User: The target is the sensor of blue-light using FAD from Vibrio nigripulchritudo.

Target sequence: MKQILYRSISKVDEIDVTNILEVSRKNNKANDITGFLIFHLDGFYQMIEGPDRNIEELVTKLGRDPRHTNIEILSSKDVETRHFPDWSMGYLKLGKAIGLSLADSISNEDAILEKFLELTPACYQVT

Starting binder sequence: SREEIRARIARLKQLAIELEGQIPGYYRLLVAAKAEAGRRIARGEDPEEVLRDLARIVHEYLNSIPEDEALLRRIRREIARLEAQL

A model of the two together, with the target as the first chain:
Amino acid sequence: MKQILYRSISKVDEIDVTNILEVSRKNNKANDITGFLIFHLDGFYQMIEGPDRNIEELVTKLGRDPRHTNIEILSSKDVETRHFPDWSMGYLKLGKAIGLSLADSISNEDAILEKFLELTPACYQVT
Amino acid sequence: SREEIRARIARLKQLAIELEGQIPGYYRLLVAAKAEAGRRIARGEDPEEVLRDLARIVHEYLNSIPEDEALLRRIRREIARLEAQL
Repeated sequence: MKQILYRSISKVDEIDVTNILEVSRKNNKANDITGFLIFHLDGFYQMIEGPDRNIEELVTKLGRDPRHTNIEILSSKDVETRHFPDWSMGYLKLGKAIGLSLADSISNEDAILEKFLELTPACYQVT
Repeated sequence: SREEIRARIARLKQLAIELEGQIPGYYRLLVAAKAEAGRRIARGEDPEEVLRDLARIVHEYLNSIPEDEALLRRIRREIARLEAQL
């Protein structure tokens, strides 16, 4: 299984993120992809997980979506299990101040992965 | 069309539910930050530095609640506007 974490710059307002979520949830469900989206200021951070081919095809299409730009792959890993098995696309809107710690971690793959997972329900729902 | 309006209302209602759930999430994040501060002190980090970092994190999370509430108010106003068109 492939896991990718990427950042992009949003071209939509916070209230209009509903369209991104609807499309992502539908497409992800159809392609056995699960994930989680964090929205902070003008940016998206998305972790996606699923079959290698389906993830690679999704990544190829990312640049065609006009609702975001400046795609940056922050991490790409082979994984055995999913972090978000129950979510076609989870969603979290971060306040300005909280999201700065995530934004400050972008240049370090291990740091951004750890911070992203710390902020999402996967870190806090189950022990 | 009316079908398109109803679909947008449904999506906005779902987003509102997700955002309403985030406030308990901020409190869970605060609990985790406090626990990590304790682990840093136990590892021998300077307690004054750790507590300063914790205070900054606490301030950040508490400021996020009003931002979420403002976005919820915007979403609820848009739902009401769309319902008036039906």

Advisor: Every structure and binding outcome discussed here is computed, not measured.

User: How does predicted binding shift, if at all, with the binder mutation Ile75Val?

Advisor: It shifts downward. Ile75, on the binder's second helix, rests against target Ile15. Valine is a methylene shorter, but the variant cannot be placed reliably on the target, so the cause is uncertain. The starting design remains the parent, meaning the best design so far, on which each trial builds.

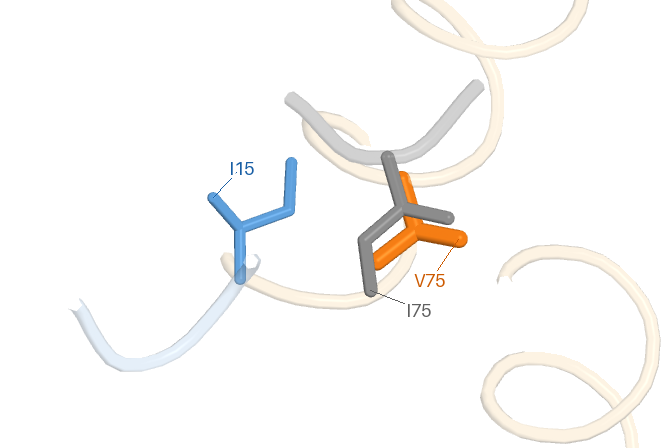
Ile75Val beside target Ile15, with the old side chain gray, the new one orange and the target blue. In every panel, a dashed line is a polar contact in that particular model; a bond that most other predictions lack is treated as absent in the text.

User: Does Asp68Phe push the expected affinity up or down?

Advisor: Up. Asp68, on the second helix, forms a salt bridge with target Lys93, whereas phenylalanine packs against that lysine. Binder Glu67 also loses its bridge to it, but binder Leu19 gains contact with target Tyr91 and Lys93. The added packing may outweigh the lost charge pairs. Phe68 is carried forward.

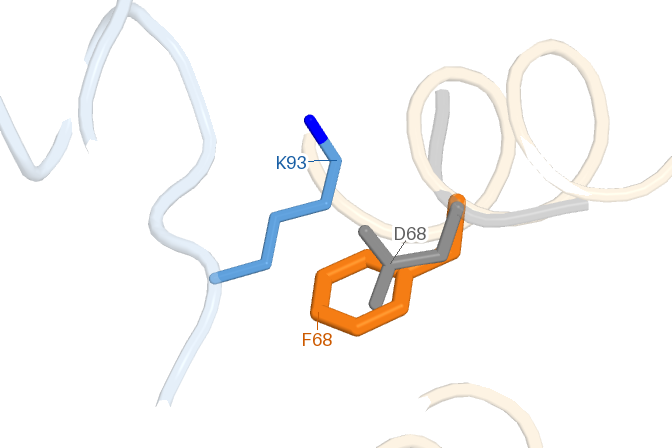
Asp68Phe beside target Lys93.

User: Would Leu15His help or hurt the modelled interaction?

Advisor: Help. Leu15, on the first helix, touches target Ile15, Val17, Thr18 and Tyr91. Histidine keeps all but Val17 and adds hydrogen bonds to the target's Ile15 backbone and Tyr91. A ring that both packs and hydrogen-bonds may explain the gain in this parent. His15 is kept.

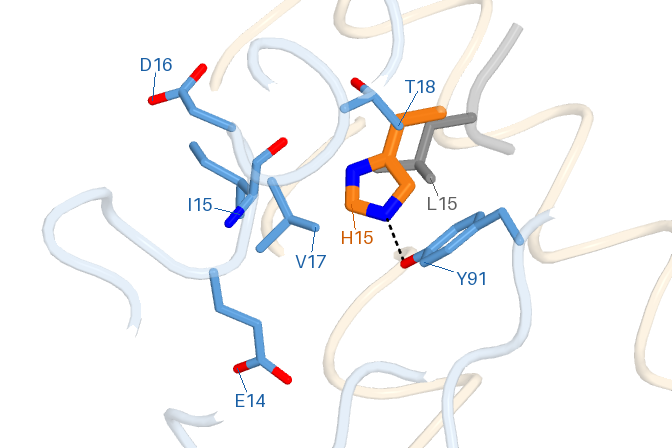
Leu15His among target Ile15, Val17, Thr18 and Tyr91.

User: In the model, do Arg28Ala, Ile57Lys, Phe68Asn and Ile75Val together tighten or loosen the complex?

Advisor: They tighten it. Asn68 still lies against target Lys93 and adds a hydrogen bond to its backbone. Lys57, on the second helix, reaches target Glu118, where isoleucine has no lasting contact. Val75 retains contact with target Ile15, and position 28, on the first helix, only grazes the target either way. This trial cannot apportion the credit, and all four mutations enter the parent.

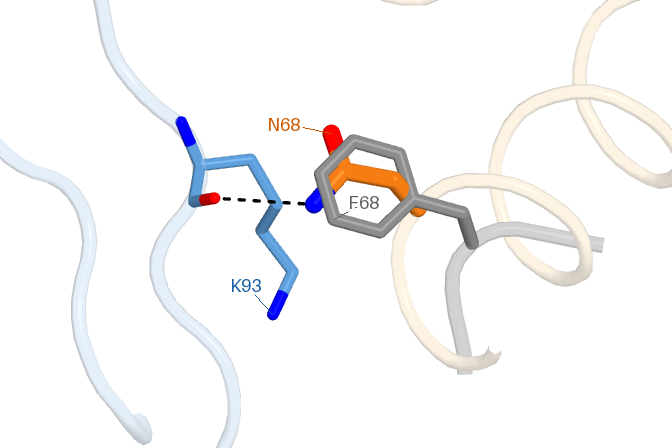
Phe68Asn beside target Lys93.

User: Relative to the parent, is a variant with His15Phe, Gly25Ser, Tyr26Gln and Glu67Phe predicted to bind more tightly or more loosely?

Advisor: Far more loosely. In the parent, His15, Tyr26 and Glu67 hydrogen-bond to the target backbone at Ile15, Lys93 and Lys96 respectively, while Gly25 sits at the fringe. Disturbing several such bonds could be costly, but there is no dependable model of this complex, and no single mutation can be blamed. The parent stays.

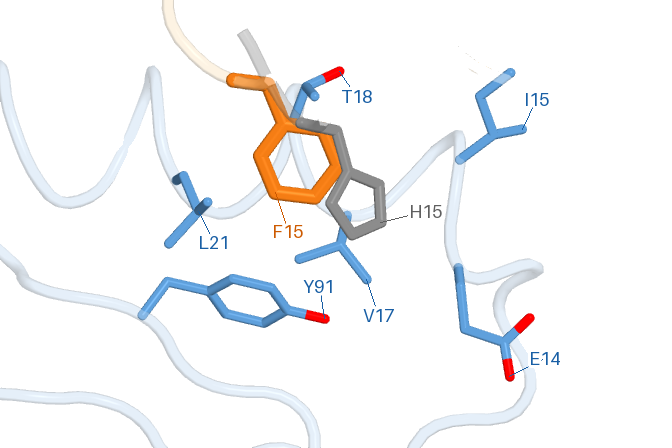
His15Phe among target Ile15, Val17, Thr18 and Tyr91.

User: Does His15Leu lose or gain predicted affinity?

Advisor: Neither, to any clear extent. Leucine gives up the hydrogen bonds to target Ile15 and Tyr91 but packs against target Val17, Thr18 and Tyr91, and binder Lys57 gains a salt bridge with target Glu118. Histidine's earlier advantage therefore seems to depend on the surrounding sequence. The parent keeps His15.

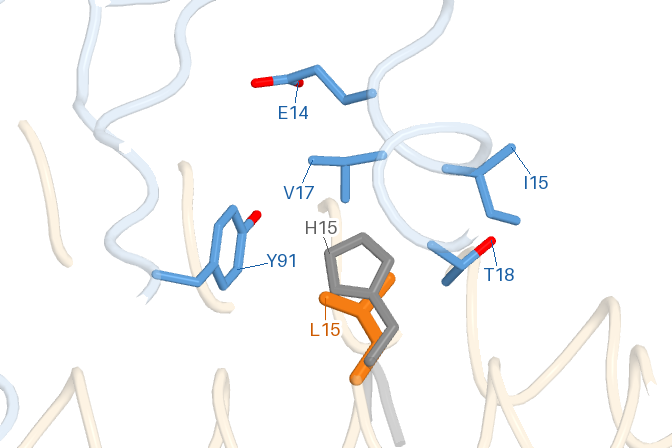
His15Leu among target Ile15, Val17, Thr18 and Tyr91.

User: How does computed binding shift with Gly25Gln?

Advisor: It shifts downward. Gly25, on the first helix, only skims target Ala122 and Gln125. Glutamine reaches target Pro121, while binder Leu29 trades target Ala122 for Tyr124. The added bulk may disturb the fit against this target helix, though the contacts give no clear cause. Gly25 stays.

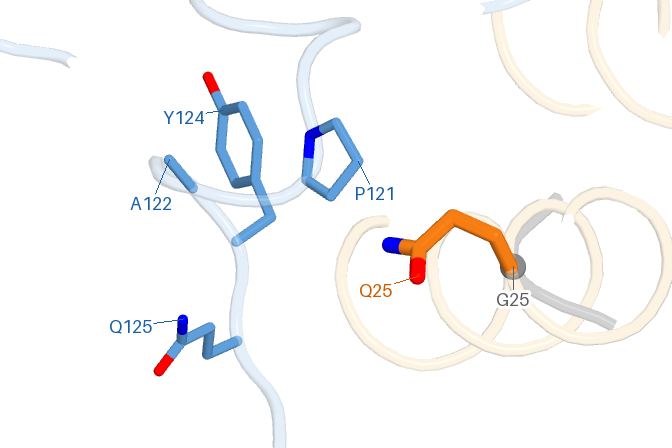
Gly25Gln near target Pro121, Ala122, Tyr124 and Gln125.

User: Does Leu19Tyr push the predicted affinity up or down?

Advisor: Down, by a lot. Leu19, on the first helix, leans on target Lys93. Tyrosine keeps that contact and hydrogen-bonds to target Tyr91 and the Glu14 backbone, but binder His15 loses its bonds to target Ile15 and Tyr91. Since His15Leu sheds those harmlessly, crowding by the large ring may be the greater problem. Leu19 stays.

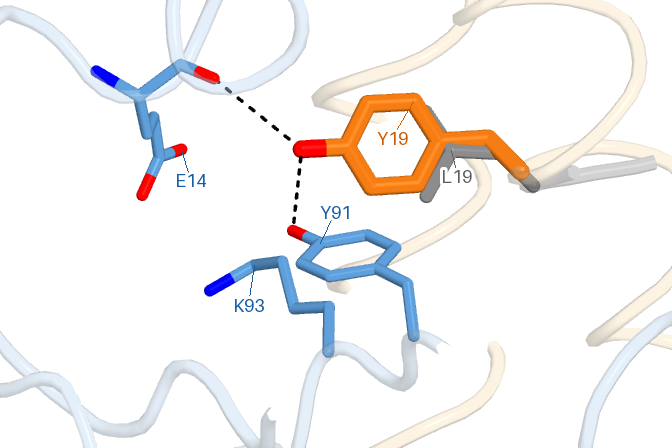
Leu19Tyr among target Glu14, Tyr91 and Lys93.

User: Would Gln22Asp be expected to help or hurt the interaction?

Advisor: Hurt, badly. Gln22, on the first helix, hydrogen-bonds to the backbone of the target strand at Tyr91 and Lys93 and touches target Leu92 and Cys123. The variant has no reliable placement. Aspartate is shorter, charged and lacks glutamine's hydrogen-bond donor, so it probably cannot pair with the strand in the same way. Gln22 stays.

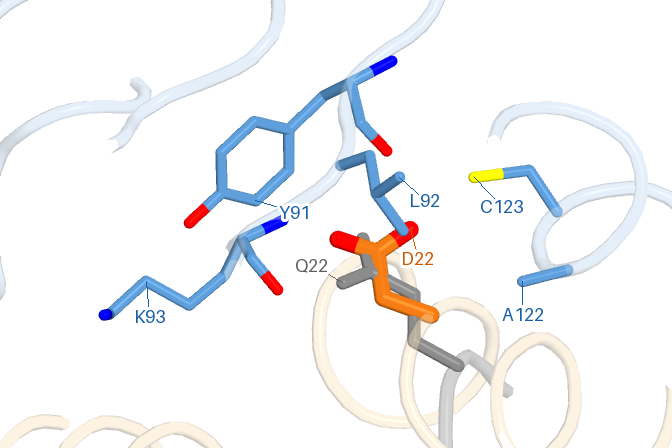
Gln22Asp laid onto the parent's pose, near target Tyr91, Leu92, Lys93 and Cys123.

User: Does Ser64Leu tighten or loosen the modelled complex?

Advisor: It loosens it greatly. Ser64, on the second helix, hydrogen-bonds to the backbone of target Gly95, in a loop. Leucine swaps this for nonpolar contact with target Leu94 and Ile98, and binder Glu67 loses its salt bridge with target Lys93. A small polar side chain seems better suited to this loop. Ser64 stays.

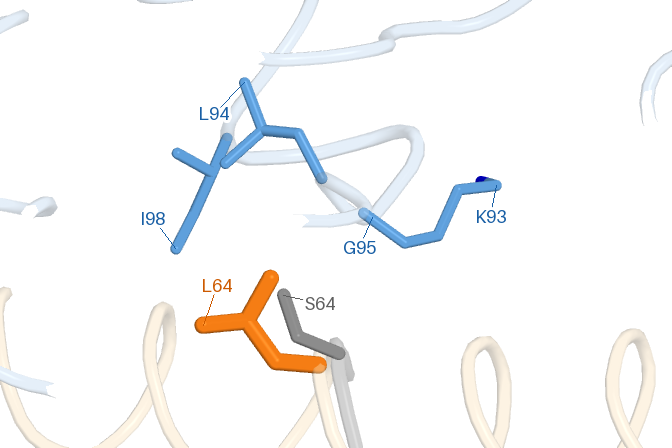
Ser64Leu near target Lys93, Leu94, Gly95 and Ile98.

User: Is the Glu67Ser variant predicted to be a tighter or looser binder than the parent?

Advisor: Neither; it is about the same. Glu67, on the second helix, forms a salt bridge with target Lys93, lies along target Gly95 and Lys96, and bonds to the latter's backbone. Serine offers just a hydrogen bond to target Lys93, while binder Leu19 gains contact with target Tyr91. That apparently suffices, but the parent keeps Glu67.

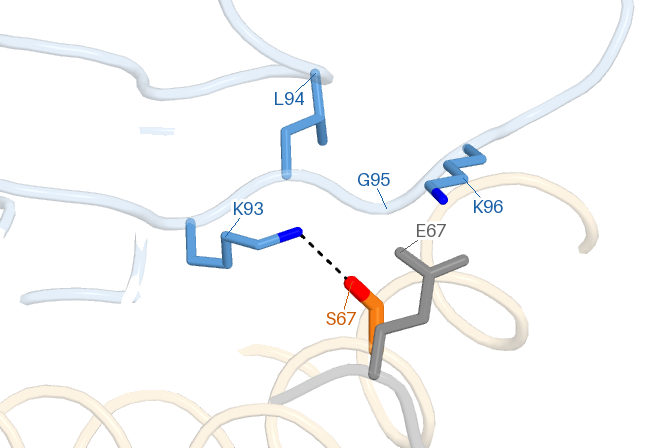
Glu67Ser near target Lys93, Gly95 and Lys96.

User: Does combining His15Leu, Leu29Asp, Ala42Arg and Glu69Lys lose or gain computed affinity?

Advisor: It loses a great deal. Leu29, on the first helix, packs against target Leu119 and Ala122, whereas aspartate hardly reaches the surface. Leu15 still meets target Thr18 and Tyr91, and binder positions 42 and 69 have no stable target contact before or after. As His15Leu alone is neutral, placing a charge by the nonpolar patch is a plausible cause, though Leu29Asp is not isolated. None is kept.

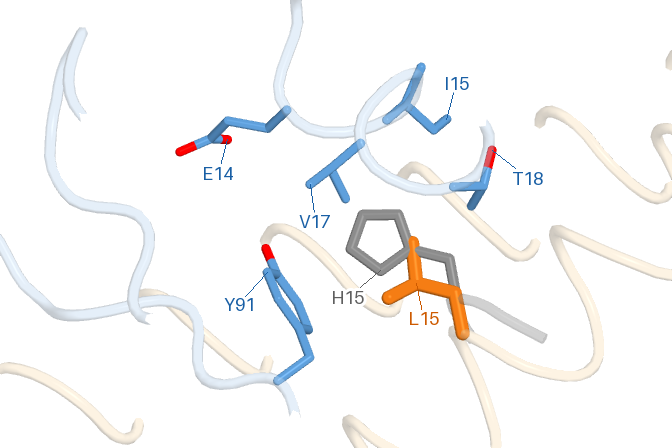
His15Leu near target Ile15, Thr18 and Tyr91.

User: How does predicted binding shift with Arg11Thr, Pro24Asp, Leu29Met and Tyr61Val?

Advisor: Sharply downward. On the parent's first helix, Arg11 hydrogen-bonds to target Asn19 and pairs with target Glu22, while Pro24 is peripheral. Tyr61, on the second, hydrogen-bonds to target Glu118 and joins binder Leu29 against target Leu119. Shorter side chains at 11 and 61 may fall short of these partners, but the variant gives no trustworthy arrangement to check. The parent is unchanged.

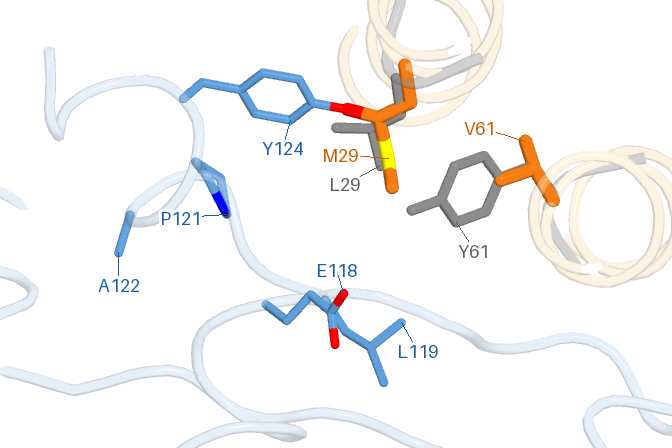
Leu29Met and Tyr61Val near target Glu118, Leu119 and Ala122.

User: Does Gln22Leu push the modelled affinity up or down?

Advisor: Far down. Leucine lies against target Tyr91, Leu92 and Lys93, but its side chain cannot hydrogen-bond to their backbone. The binder also loses Arg11's salt bridge with target Glu22 and Tyr61's bond to target Glu118. Together with Gln22Asp, this suggests that the strand calls for glutamine's amide and reach. Gln22 stays.

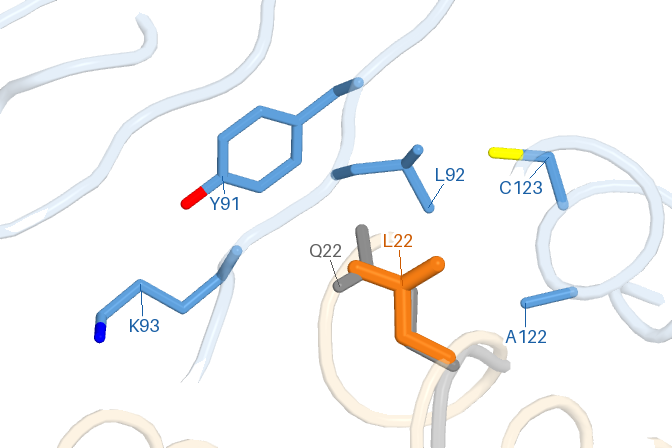
Gln22Leu near target Tyr91, Leu92, Lys93 and Cys123.

User: Would Glu18Ser, Gln22Val, Arg56Asp and Val75Ile together help or hurt the predicted interaction?

Advisor: Hurt, severely. The mutations remove Gln22's amide and the side chains behind two of the parent's charge pairs, binder Glu18 with target Arg25 and binder Arg56 with target Glu118. They also enlarge position 75, next to target Ile15. Earlier trials make Gln22Val a suspect, but no convincing complex emerges and the effects cannot be separated. None is kept.

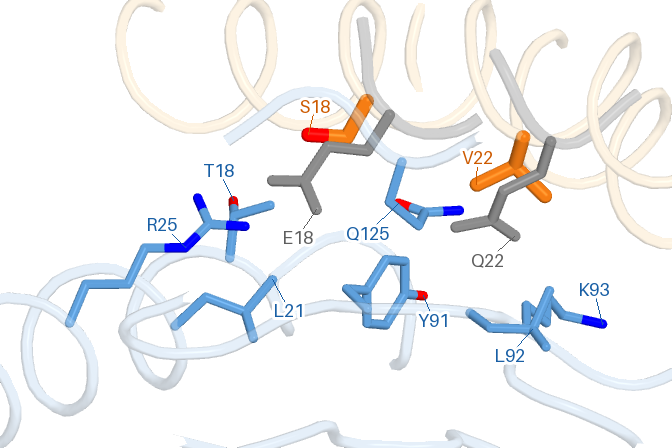
Gln22Val and Glu18Ser near target Arg25, Tyr91, Leu92 and Lys93.

User: In the model, does Asn68Phe tighten or loosen the complex?

Advisor: It loosens it greatly. Phenylalanine still touches target Lys93 but loses the hydrogen bond to its backbone, and binder Arg56 and Tyr61 lose their polar links to target Glu118. This isolates one mutation from the fourth trial: Asn68 matters in this parent, plausibly because its backbone bond positions the second helix. It stays.

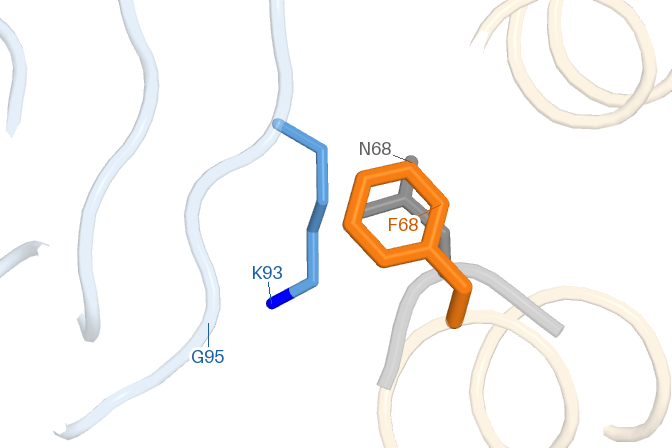
Asn68Phe beside target Lys93 and Gly95.

User: Is the Arg56Gln variant expected to bind more tightly or more loosely than the parent?

Advisor: Neither, really. Arg56, on the second helix, forms a salt bridge with target Glu118 but also sits near the positive target Lys115. Glutamine makes no persistent contact, so losing an attraction and a repulsion may roughly cancel. The parent keeps Arg56.

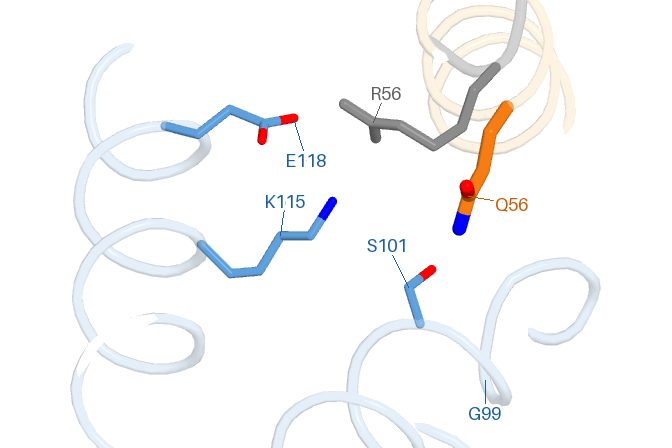
Arg56Gln near target Lys115 and Glu118.

User: Does Leu71Asn lose or gain predicted affinity?

Advisor: It loses affinity. Leu71, on the second helix, nestles among target Glu14, Ile15 and Lys93. Asparagine holds only Glu14, adding a hydrogen bond, while binder Arg8 and Arg11 lose their links to target Asp16 and Asn19. The new bond seems a poor exchange for leucine's broader packing. Leu71 stays.

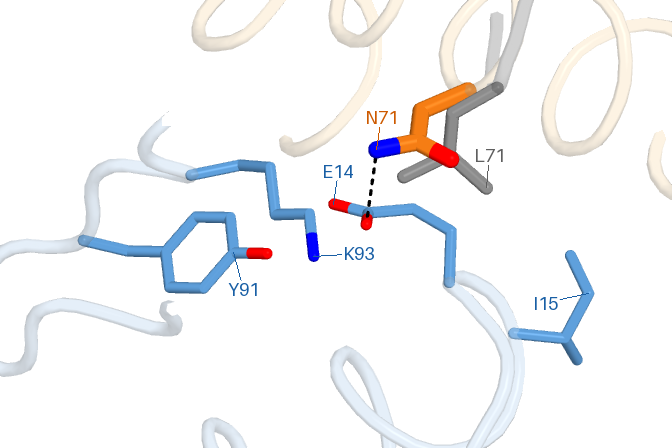
Leu71Asn among target Glu14, Ile15 and Lys93.

User: How does modelled binding shift with Arg11Val?

Advisor: Steeply downward. Valine touches target Thr18 and Glu22 but cannot reproduce arginine's hydrogen bond to target Asn19 or its salt bridge with Glu22. Binder His15 also loses its hydrogen bonds. Arginine's length and charge probably help secure the first helix against this target helix. Arg11 stays.

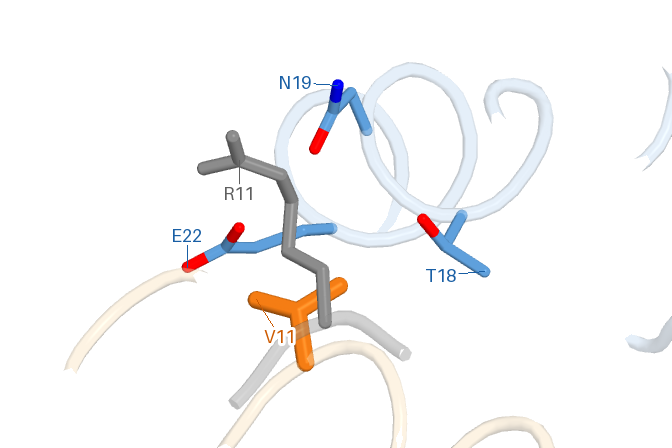
Arg11Val near target Thr18, Asn19 and Glu22.

User: Which design ranks best overall?

Advisor: The parent from the fourth trial, which is predicted to bind far better than the start. It differs from the start by Leu15His, Arg28Ala, Ile57Lys, Asp68Asn and Ile75Val.

Its sequence: SREEIRARIARLKQHAIELEGQIPGYYALLVAAKAEAGRRIARGEDPEEVLRDLARKVHEYLNSIPENEALLRRVRREIARLEAQL

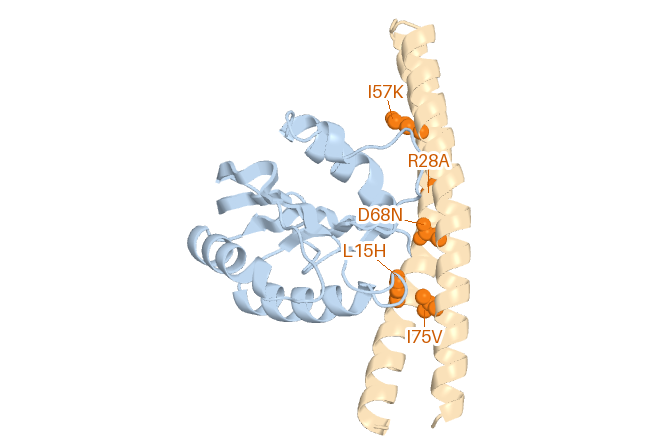
The whole final complex, with the target pale blue, the binder pale orange and side chains that differ from the start as orange spheres.

User: What does this target want from a binder?

Advisor: The predictions chiefly favor neutral polar side chains that hydrogen-bond to the target backbone from Tyr91 to Gly95: glutamine at binder position 22, serine at 64 and asparagine at 68. Hydrophobic replacements fare much worse at each, even though they still touch the target. Also favored are a long, positive Arg11 facing target Asn19 and Glu22, and leucines at 19 and 71 against target Lys93, the latter reaching target Ile15 too. Binder Leu29 and Tyr61, against target Leu119, look worth keeping, though that evidence comes from combined mutations.

There is modelled latitude for histidine or leucine at binder position 15, arginine or glutamine at 56, and glutamate or serine at 67. The predictions disfavor tyrosine at 19, aspartate at 22 and glutamine in place of Gly25. They also favor judging each mutation in context, since Ile75Val hurts the starting design yet is present in the best one.